Designing a minibinder for a Lachnospiraceae Hpt domain

The starting design is a 68-residue minibinder that lays a long loop and its second helix against an Hpt domain-containing protein from a Lachnospiraceae bacterium. All structures and binding effects here are computed, not measured.

Target: MSDRLFRESDGIDEDTCLSMYDNSYDFYKLVLESFMNDMEKAVNGMKEHFAAEDAENYRIFVHGLKGVGGSAGATHLVEMATQSNALIKEGKWEEAAKFHEPIINELERLREIIPERIRSHTGQ

Starting binder: SIRARIERLEREAAERGEDPEQYSFLLRLPPESEDALERIGRNLADRGHPAQAVRVYQRILERREAAR

Structure prediction before any mutation:
Amino acid sequence: MSDRLFRESDGIDEDTCLSMYDNSYDFYKLVLESFMNDMEKAVNGMKEHFAAEDAENYRIFVHGLKGVGGSAGATHLVEMATQSNALIKEGKWEEAAKFHEPIINELERLREIIPERIRSHTGQ
Amino acid sequence: SIRARIERLEREAAERGEDPEQYSFLLRLPPESEDALERIGRNLADRGHPAQAVRVYQRILERREAAR
């Protein structure tokens, strides 16, 4: 059916999310809108604590992305956040820090895509 | 009971290091039918999202209270 919210190339696991939300696009869109706000907060918090080399407070934001990203179907974001969070918990800040730019880039990409998909789907 | 489910799911969320407070926005979502919320809460719990499920079940309780 052509009723999908996301394209294949968007990298969002829409099917799993719709299964969780009883096939309600209205519910899923509200989850996605909240995810937008969470991503904005995460970008700001990660940049602040990355610049300060504050691994513990940085990890708080990265850990949160695992949960909220999973609820939104952002599987690539969740994979990177999971690896970064685990490395920080192991005390391997320099290795975890290599995920900073890829995670920021994915957050920025999703922040650009998601509102466009919601608008296009809502107009249908 | 829904309160018993909430208590169990809170323990599961704590075991994962997850805090339902992060998902308080689910308390403010527009009302779905109570049956739909029940299914969503169950689906979230079954798929390993206990913190979110707590908020959905709490939304059901708020709905019931508002209807009195």
């Amino acid at each position: 059916m052509s009723d999908r919210l996301f394209r294949e190339s968007d990298g969002i696991d829409e099917d799993t999310c719709l299964s969780m939300y009883d096939n309600s696009y209205d519910f899923y869109k509200l989850v996605l809108e909240s995810f937008m706000n969470d991503m904005e907060k995460a970008v700001n918090g990660m940049k602040e604590h990355f610049a300060a080399e504050d691994a513990e407070n940085y990890r708080i934001f990265v850990h949160g992305l695992k949960g909220v990203g999973g609820s939104a179907g952002a599987t690539h974001l969740v994979e990177m956040a999971t690896q970064s969070n685990a490395l920080i918990k192991e005390g391997k800040w320099e290795e975890a820090a290599k995920f900073h730019e890829p995670i920021i880039n994915e957050l920025e990409r999703l922040r650009e895509i998601i509102p466009e998909r919601i608008r296009s789907h809502t107009g249908q | 009971s829904i309160r018993a489910r909430i208590e169990r799911l809170e323990r599961e969320a704590a075991e994962r290091g997850e805090d339902p407070e992060q998902y308080s926005f689910l308390l403010r979502l527009p009302p779905e039918s109570e049956d739909a919320l029940e299914r969503i809460g169950r689906n979230l719990a079954d798929r390993g999202h206990p913190a979110q499920a707590v908020r959905v079940y709490q939304r059901i309780l708020e709905r019931r209270e508002a209807a009195r």

The loop rests on target Phe27, Leu30, Val31 and Val68, while the second helix covers the stretch from target Ser19 to Asp22. Every mutation below is in the binder, and each variant is made from, and compared with, the best design so far.

1. Could leucine 29 to tryptophan, proline 30 to phenylalanine and arginine 47 to glutamine weaken the interaction? Yes, they likely do, and the pose becomes uncertain. Leu29 and Pro30 sit against target Leu30, where bulky rings may not fit, and Arg47 hydrogen-bonds to target Ser19. Any of the three could be responsible.

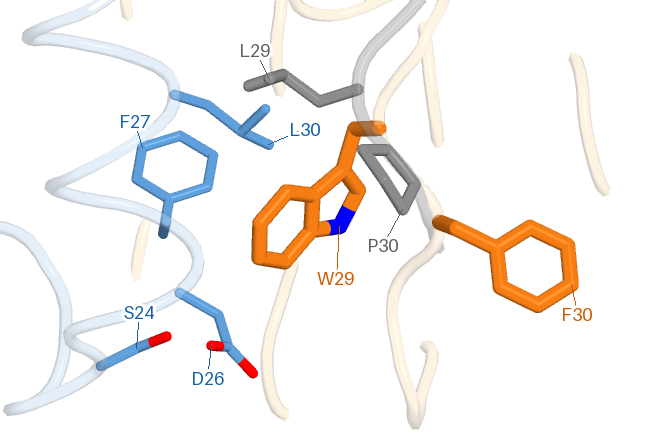
Leucine 29 to tryptophan and proline 30 to phenylalanine near target Phe27 and Leu30, with old side chains gray, new ones orange and target residues blue. Each close-up shows one of several predicted models, with close polar atoms joined by dashes; the text counts only contacts that most of the models share.

2. True or false: glycine 17 to serine with isoleucine 40 to leucine strengthens binding. False; predicted binding gets much weaker, with no reliable placement. Gly17's backbone bonds to target His63, and Ile40 nestles against target Tyr21, Asp22 and Phe27. Either spot may be particular about shape.

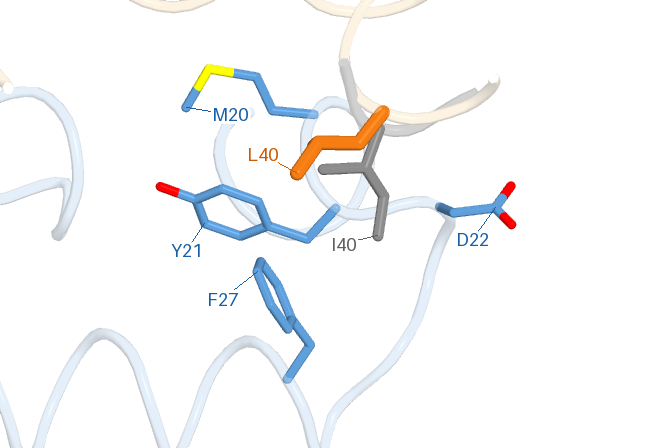
Isoleucine 40 to leucine beside target Tyr21, Asp22 and Phe27.

3. Does binding survive glutamate 18 to tyrosine and histidine 49 to tyrosine intact? Yes, and it is predicted to improve greatly. Glu18 made no lasting contact, whereas Tyr18 lies against target His63 and Gly67. Tyr49 keeps histidine's contacts with target Met20 and Gly70, adding Ser71 and a hydrogen bond to Gly70's backbone. Binder Gln52 also engages. Glycines leave a helix's backbone exposed, which plausibly suits flat rings. Both mutations carry forward.

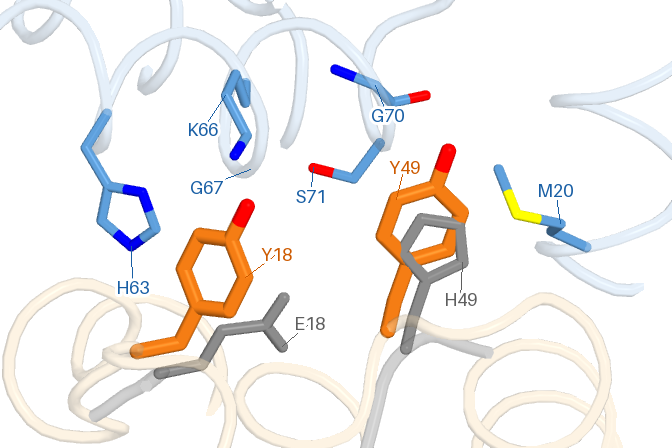
Glutamate 18 to tyrosine and histidine 49 to tyrosine near target Met20, His63, Gly67 and Gly70.

4. What happens to binding with arginine 16 to methionine and tyrosine 23 to tryptophan? It likely goes up. Met16 retains the backbone bond to target His63. Tyr23 reached only target Val68, but Trp23 also spans Asp38, Ala42, Phe61 and Gly64, suggesting that the larger ring fills a mostly nonpolar hollow. Both mutations are kept.

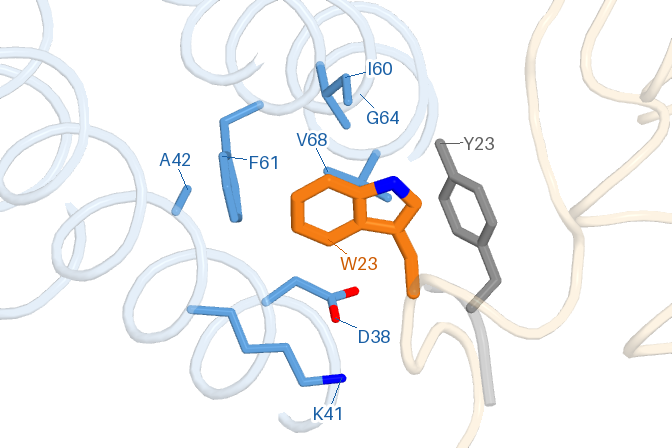
Tyrosine 23 to tryptophan among target Asp38, Ala42, Phe61, Gly64 and Val68, with the old binder overlaid on the new pose.

5. Can tyrosine 18 to phenylalanine, isoleucine 40 to valine and glutamine 52 to alanine out-bind the best design so far? No, the prediction falls far short. Phe18 lacks the hydroxyl for bonding to target His63's backbone, Val40 misses target Asp22, and Ala52 gives up hydrogen bonds to target Gly67 and Ser71. The pose shifts, partly dislodging binder Trp23.

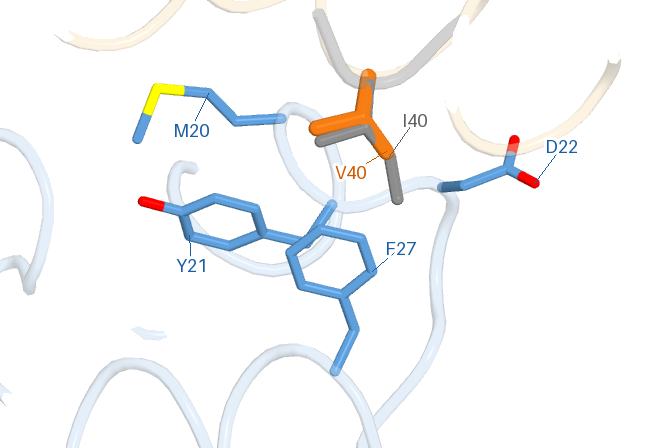
Isoleucine 40 to valine beside target Tyr21, Asp22 and Phe27.

6. Are leucine 27 to phenylalanine, isoleucine 40 to phenylalanine and tyrosine 49 to lysine neutral together? No, they are predicted to be very detrimental, leaving the pose in doubt. Leu27 sits by target Ser34. A ring at 40 may crowd target Tyr21 and Phe27, and flexible, charged lysine seems a poor substitute for Tyr49's flat face over target Gly67 and Gly70.

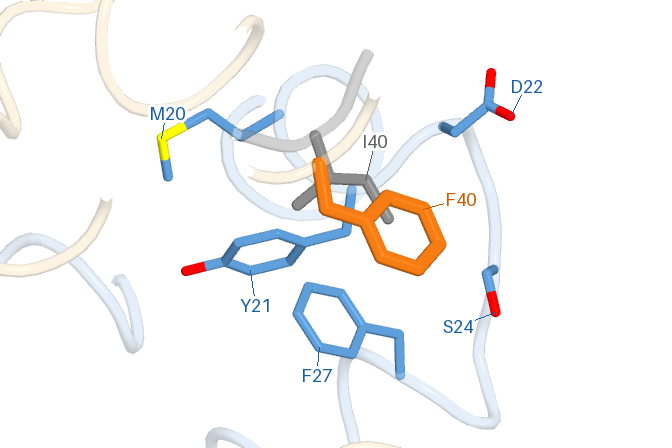
Isoleucine 40 to phenylalanine beside target Tyr21, Asp22 and Phe27.

7. Could glutamine 22 to methionine and leucine 44 to glutamate weaken the interaction? Yes, likely by a lot, and no dependable pose emerges. Gln22 only grazes target Lys41 and Ile60, while Leu44 leans on target Tyr21. Burying a charge against that ring is a plausible cost.

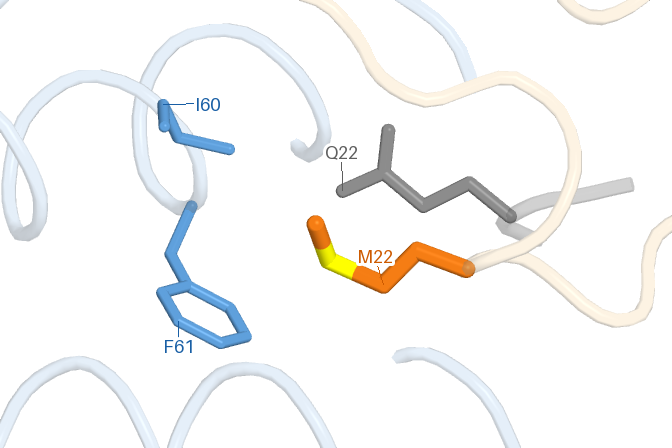
Glutamine 22 to methionine near target Ile60 and Phe61.

8. True or false: tyrosine 18 to phenylalanine, leucine 37 to aspartate and tyrosine 49 to phenylalanine strengthen binding. False; modelled binding gets weaker. Phe49 preserves tyrosine's contacts, so suspicion falls elsewhere. Phe18 loses the bond to target His63 and slides toward Val68, and short, charged Asp37 scarcely reaches target Phe27, which leucine covered.

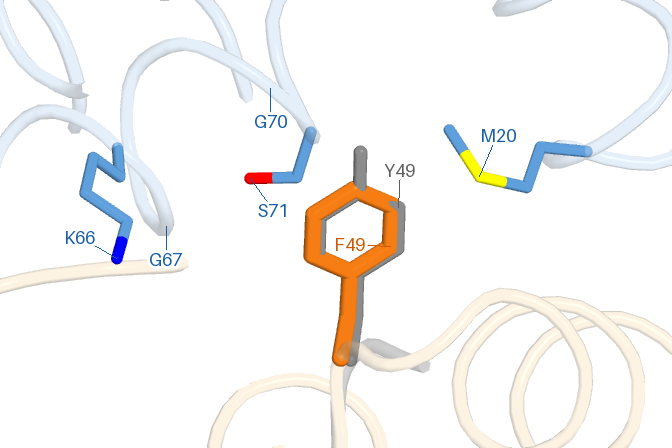
Tyrosine 49 to phenylalanine by target Met20, Gly67, Gly70 and Ser71.

9. Does binding survive tryptophan 23 to arginine and valine 56 to phenylalanine intact? No, it is predicted to weaken sharply, and the placement is unclear. Arginine probably cannot replace Trp23's broad ring between target Ala42, Phe61 and Val68. Val56 merely brushes target Phe27, though added bulk there could disturb the binder's own fold.

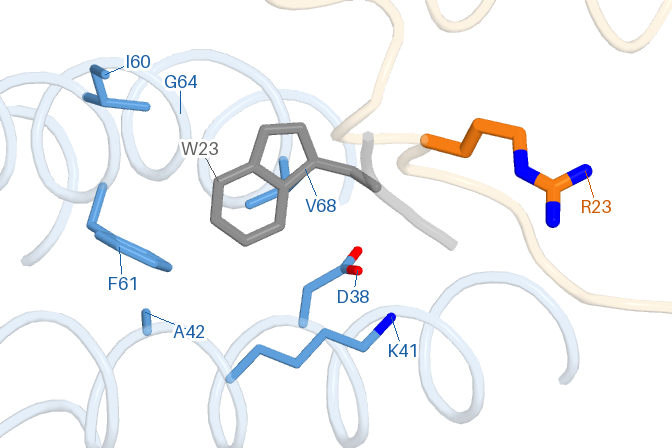
Tryptophan 23 to arginine among target Asp38, Ala42, Phe61 and Val68.

10. What happens to binding with tyrosine 18 to glutamine, leucine 37 to valine and glutamine 52 to tyrosine? It likely drops steeply. Gln18 leaves the target surface around His63, and the shorter Val37 lets go of target Phe27. Tyr52 still bonds to target Ser71 but loses glutamine's bond to Gly67.

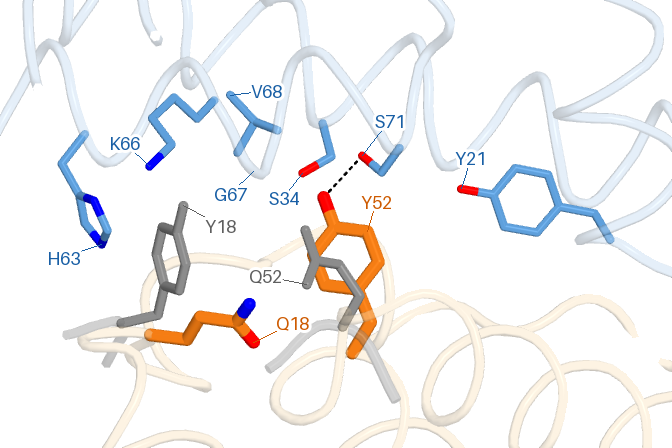
Glutamine 52 to tyrosine and tyrosine 18 to glutamine near target His63, Gly67 and Ser71.

11. Can arginine 47 to serine with tyrosine 49 to histidine out-bind the best design so far? No, it is expected to fall short. Ser47 still touches target Met20 but loses arginine's hydrogen bond to Ser19. The smaller His49 ring no longer covers target Gly67 and Ser71. Both positions seem to benefit from reach.

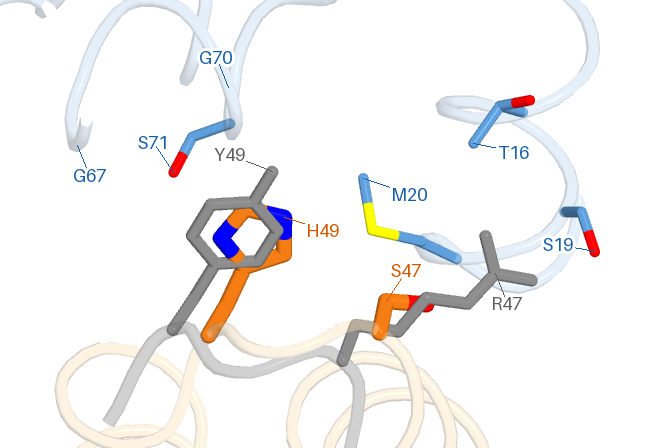
Tyrosine 49 to histidine and arginine 47 to serine near target Ser19, Met20 and Gly70.

12. Are glutamine 22 to arginine, proline 31 to histidine and glutamate 32 to aspartate neutral together? No, they are predicted to be beneficial. Arg22 turns glancing contacts into a backbone bond with target Lys41 and firmer contact with Ile60, perhaps explaining the gain. His31 drops proline's faint touch on target Leu30, and Asp32 preserves contacts with target Ser24 and Phe27. All three carry forward.

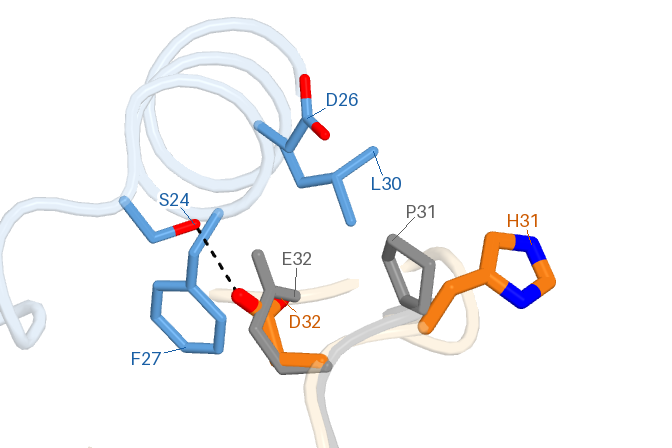
Glutamate 32 to aspartate and proline 31 to histidine near target Ser24, Phe27 and Leu30.

13. Could serine 24 to alanine and leucine 27 to valine weaken the interaction? Unlikely; it should stay similar. Ala24 forfeits side-chain hydrogen bonds to target Asn37, Asp38 and Lys41, and Val27 loses touch with Asn37. Their backbone bonds to target Asp38 and Ser34 persist and may matter more. Neither mutation is kept.

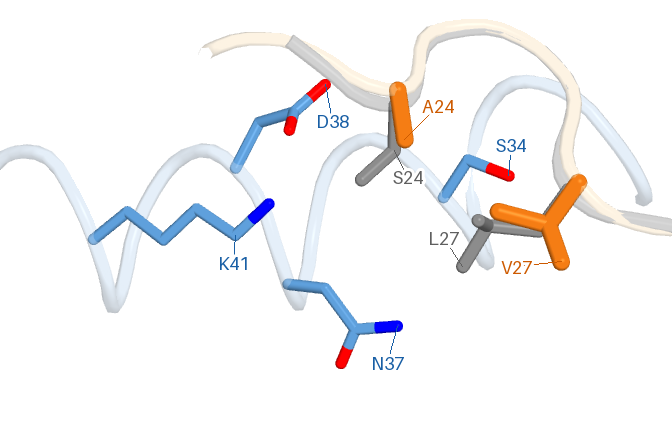
Serine 24 to alanine and leucine 27 to valine near target Ser34, Asn37, Asp38 and Lys41.

14. True or false: tyrosine 18 to tryptophan with arginine 28 to isoleucine strengthens binding. False; computed binding is essentially unchanged. Trp18 trades target His63, Gly64 and Gly67 for Val68. Ile28 stays on target Leu30 but loses the salt bridge to Glu33. The contacts do not readily explain the tie, and the earlier design stays.

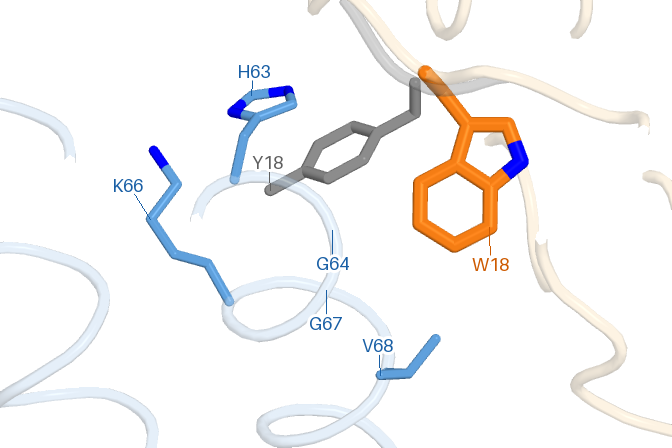
Tyrosine 18 to tryptophan near target His63, Gly67 and Val68.

15. Does binding survive leucine 29 to phenylalanine and glutamine 52 to methionine intact? No, it is predicted to weaken. Leu29 skimmed target Leu30, and Phe29 now meets target Phe27. Nonpolar Met52, however, cannot make glutamine's hydrogen bonds to target Gly67 and Ser71, and binder Phe25 slips off target Tyr21 and Val31.

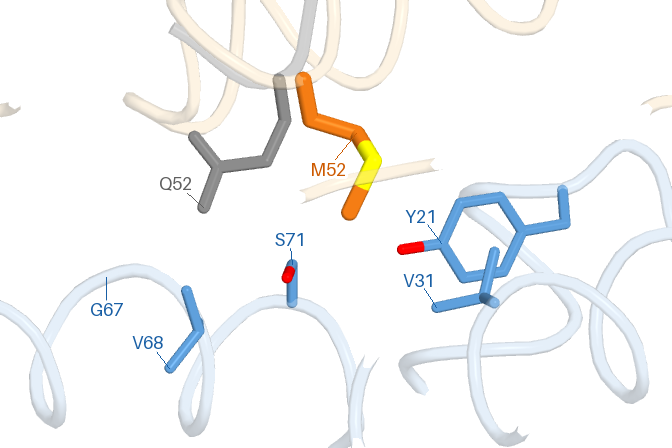
Glutamine 52 to methionine near target Tyr21, Gly67 and Ser71.

16. What happens to binding with methionine 16 to glutamine, tyrosine 18 to glutamate and phenylalanine 25 to glutamate? It likely goes far down. Gln16 keeps its backbone bond to target His63, and Glu18 bonds there too but loses the ring's coverage. Glu25 abandons target Tyr21, Val31 and Ser71, along with backbone bonds to Ser34 and Asp38, probably because that greasy site disfavors charge.

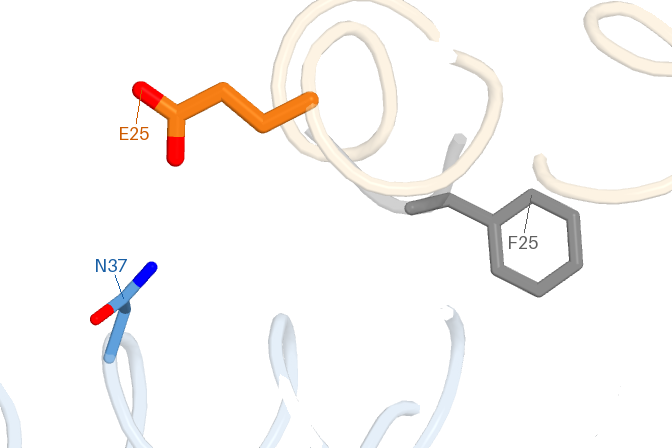
Phenylalanine 25 to glutamate near target Asn37, with the old binder overlaid on the new pose.

17. Can tyrosine 18 to glutamate, proline 30 to arginine and tyrosine 49 to tryptophan out-bind the best design so far? No, it is predicted to trail badly. Glu18 again swaps broad contact for a bond to target His63. Arg30 leaves target Phe27, and Trp49 misses target Ser71. Binder Arg22 gains a salt bridge to target Asp38 but releases Lys41 and Ile60.

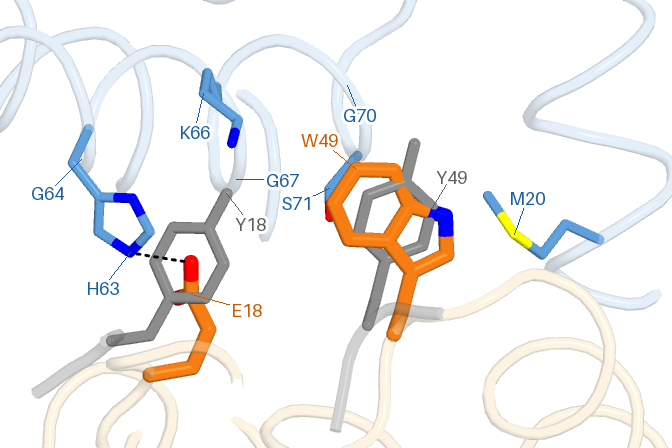
Tyrosine 49 to tryptophan and tyrosine 18 to glutamate near target Met20, His63, Gly67 and Gly70.

18. Is phenylalanine 25 to methionine with leucine 26 to glutamate a neutral change? No, it is predicted to be strongly detrimental. Met25 loses the ring's hold on target Tyr21 and Val31 and its backbone bonds, so being nonpolar may not be enough. Charged Glu26 withdraws from target Phe27 and Leu30, where leucine lay.

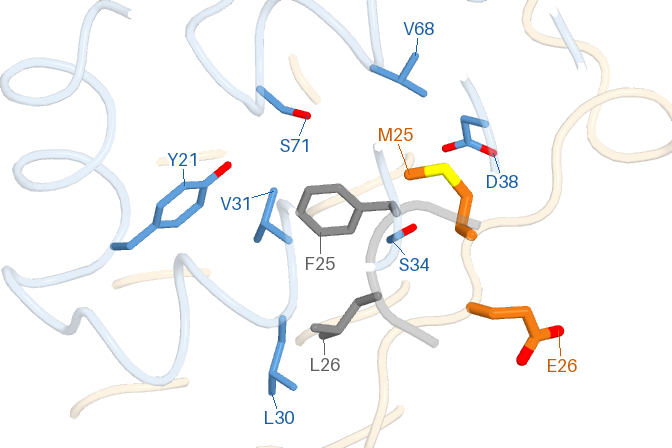
Phenylalanine 25 to methionine and leucine 26 to glutamate near target Tyr21, Leu30, Val31 and Ser34.

The best design overall is variant 12, predicted to bind far better than the start, with a confidently modelled interface: SIRARIERLEREAAEMGYDPERWSFLLRLPHDSEDALERIGRNLADRGYPAQAVRVYQRILERREAAR

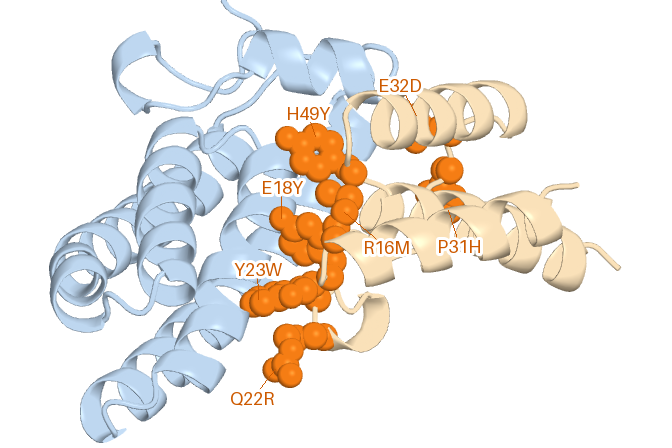
The final complex, with the target pale blue, the binder pale orange and side chains that differ from the start as orange spheres.

What does this target want? Since the mutations came in groups, each position's role is an inference. The predictions favor aromatic rings along the target helix running from His63 to Ser71: tyrosine or possibly tryptophan at binder position 18, tryptophan at 23 and tyrosine at 49. They favor binder Phe25 against target Tyr21 and Val31, and the nonpolar binder residues Leu26, Pro30, Leu37, Ile40 and Leu44 around target Tyr21 and Phe27.

Among polar contacts, the predictions favor binder Gln52 bonding to target Gly67 and Ser71, binder Arg47 reaching target Ser19, and the loop's backbone bonds to target Ser34, Asp38 and Lys41. Binder side chains 24, 27 and 28 appear more forgiving. The changes to avoid, by these predictions, are putting charge into the nonpolar contacts, giving up the rings, reshaping Ile40 and removing Gln52's hydrogen bonds.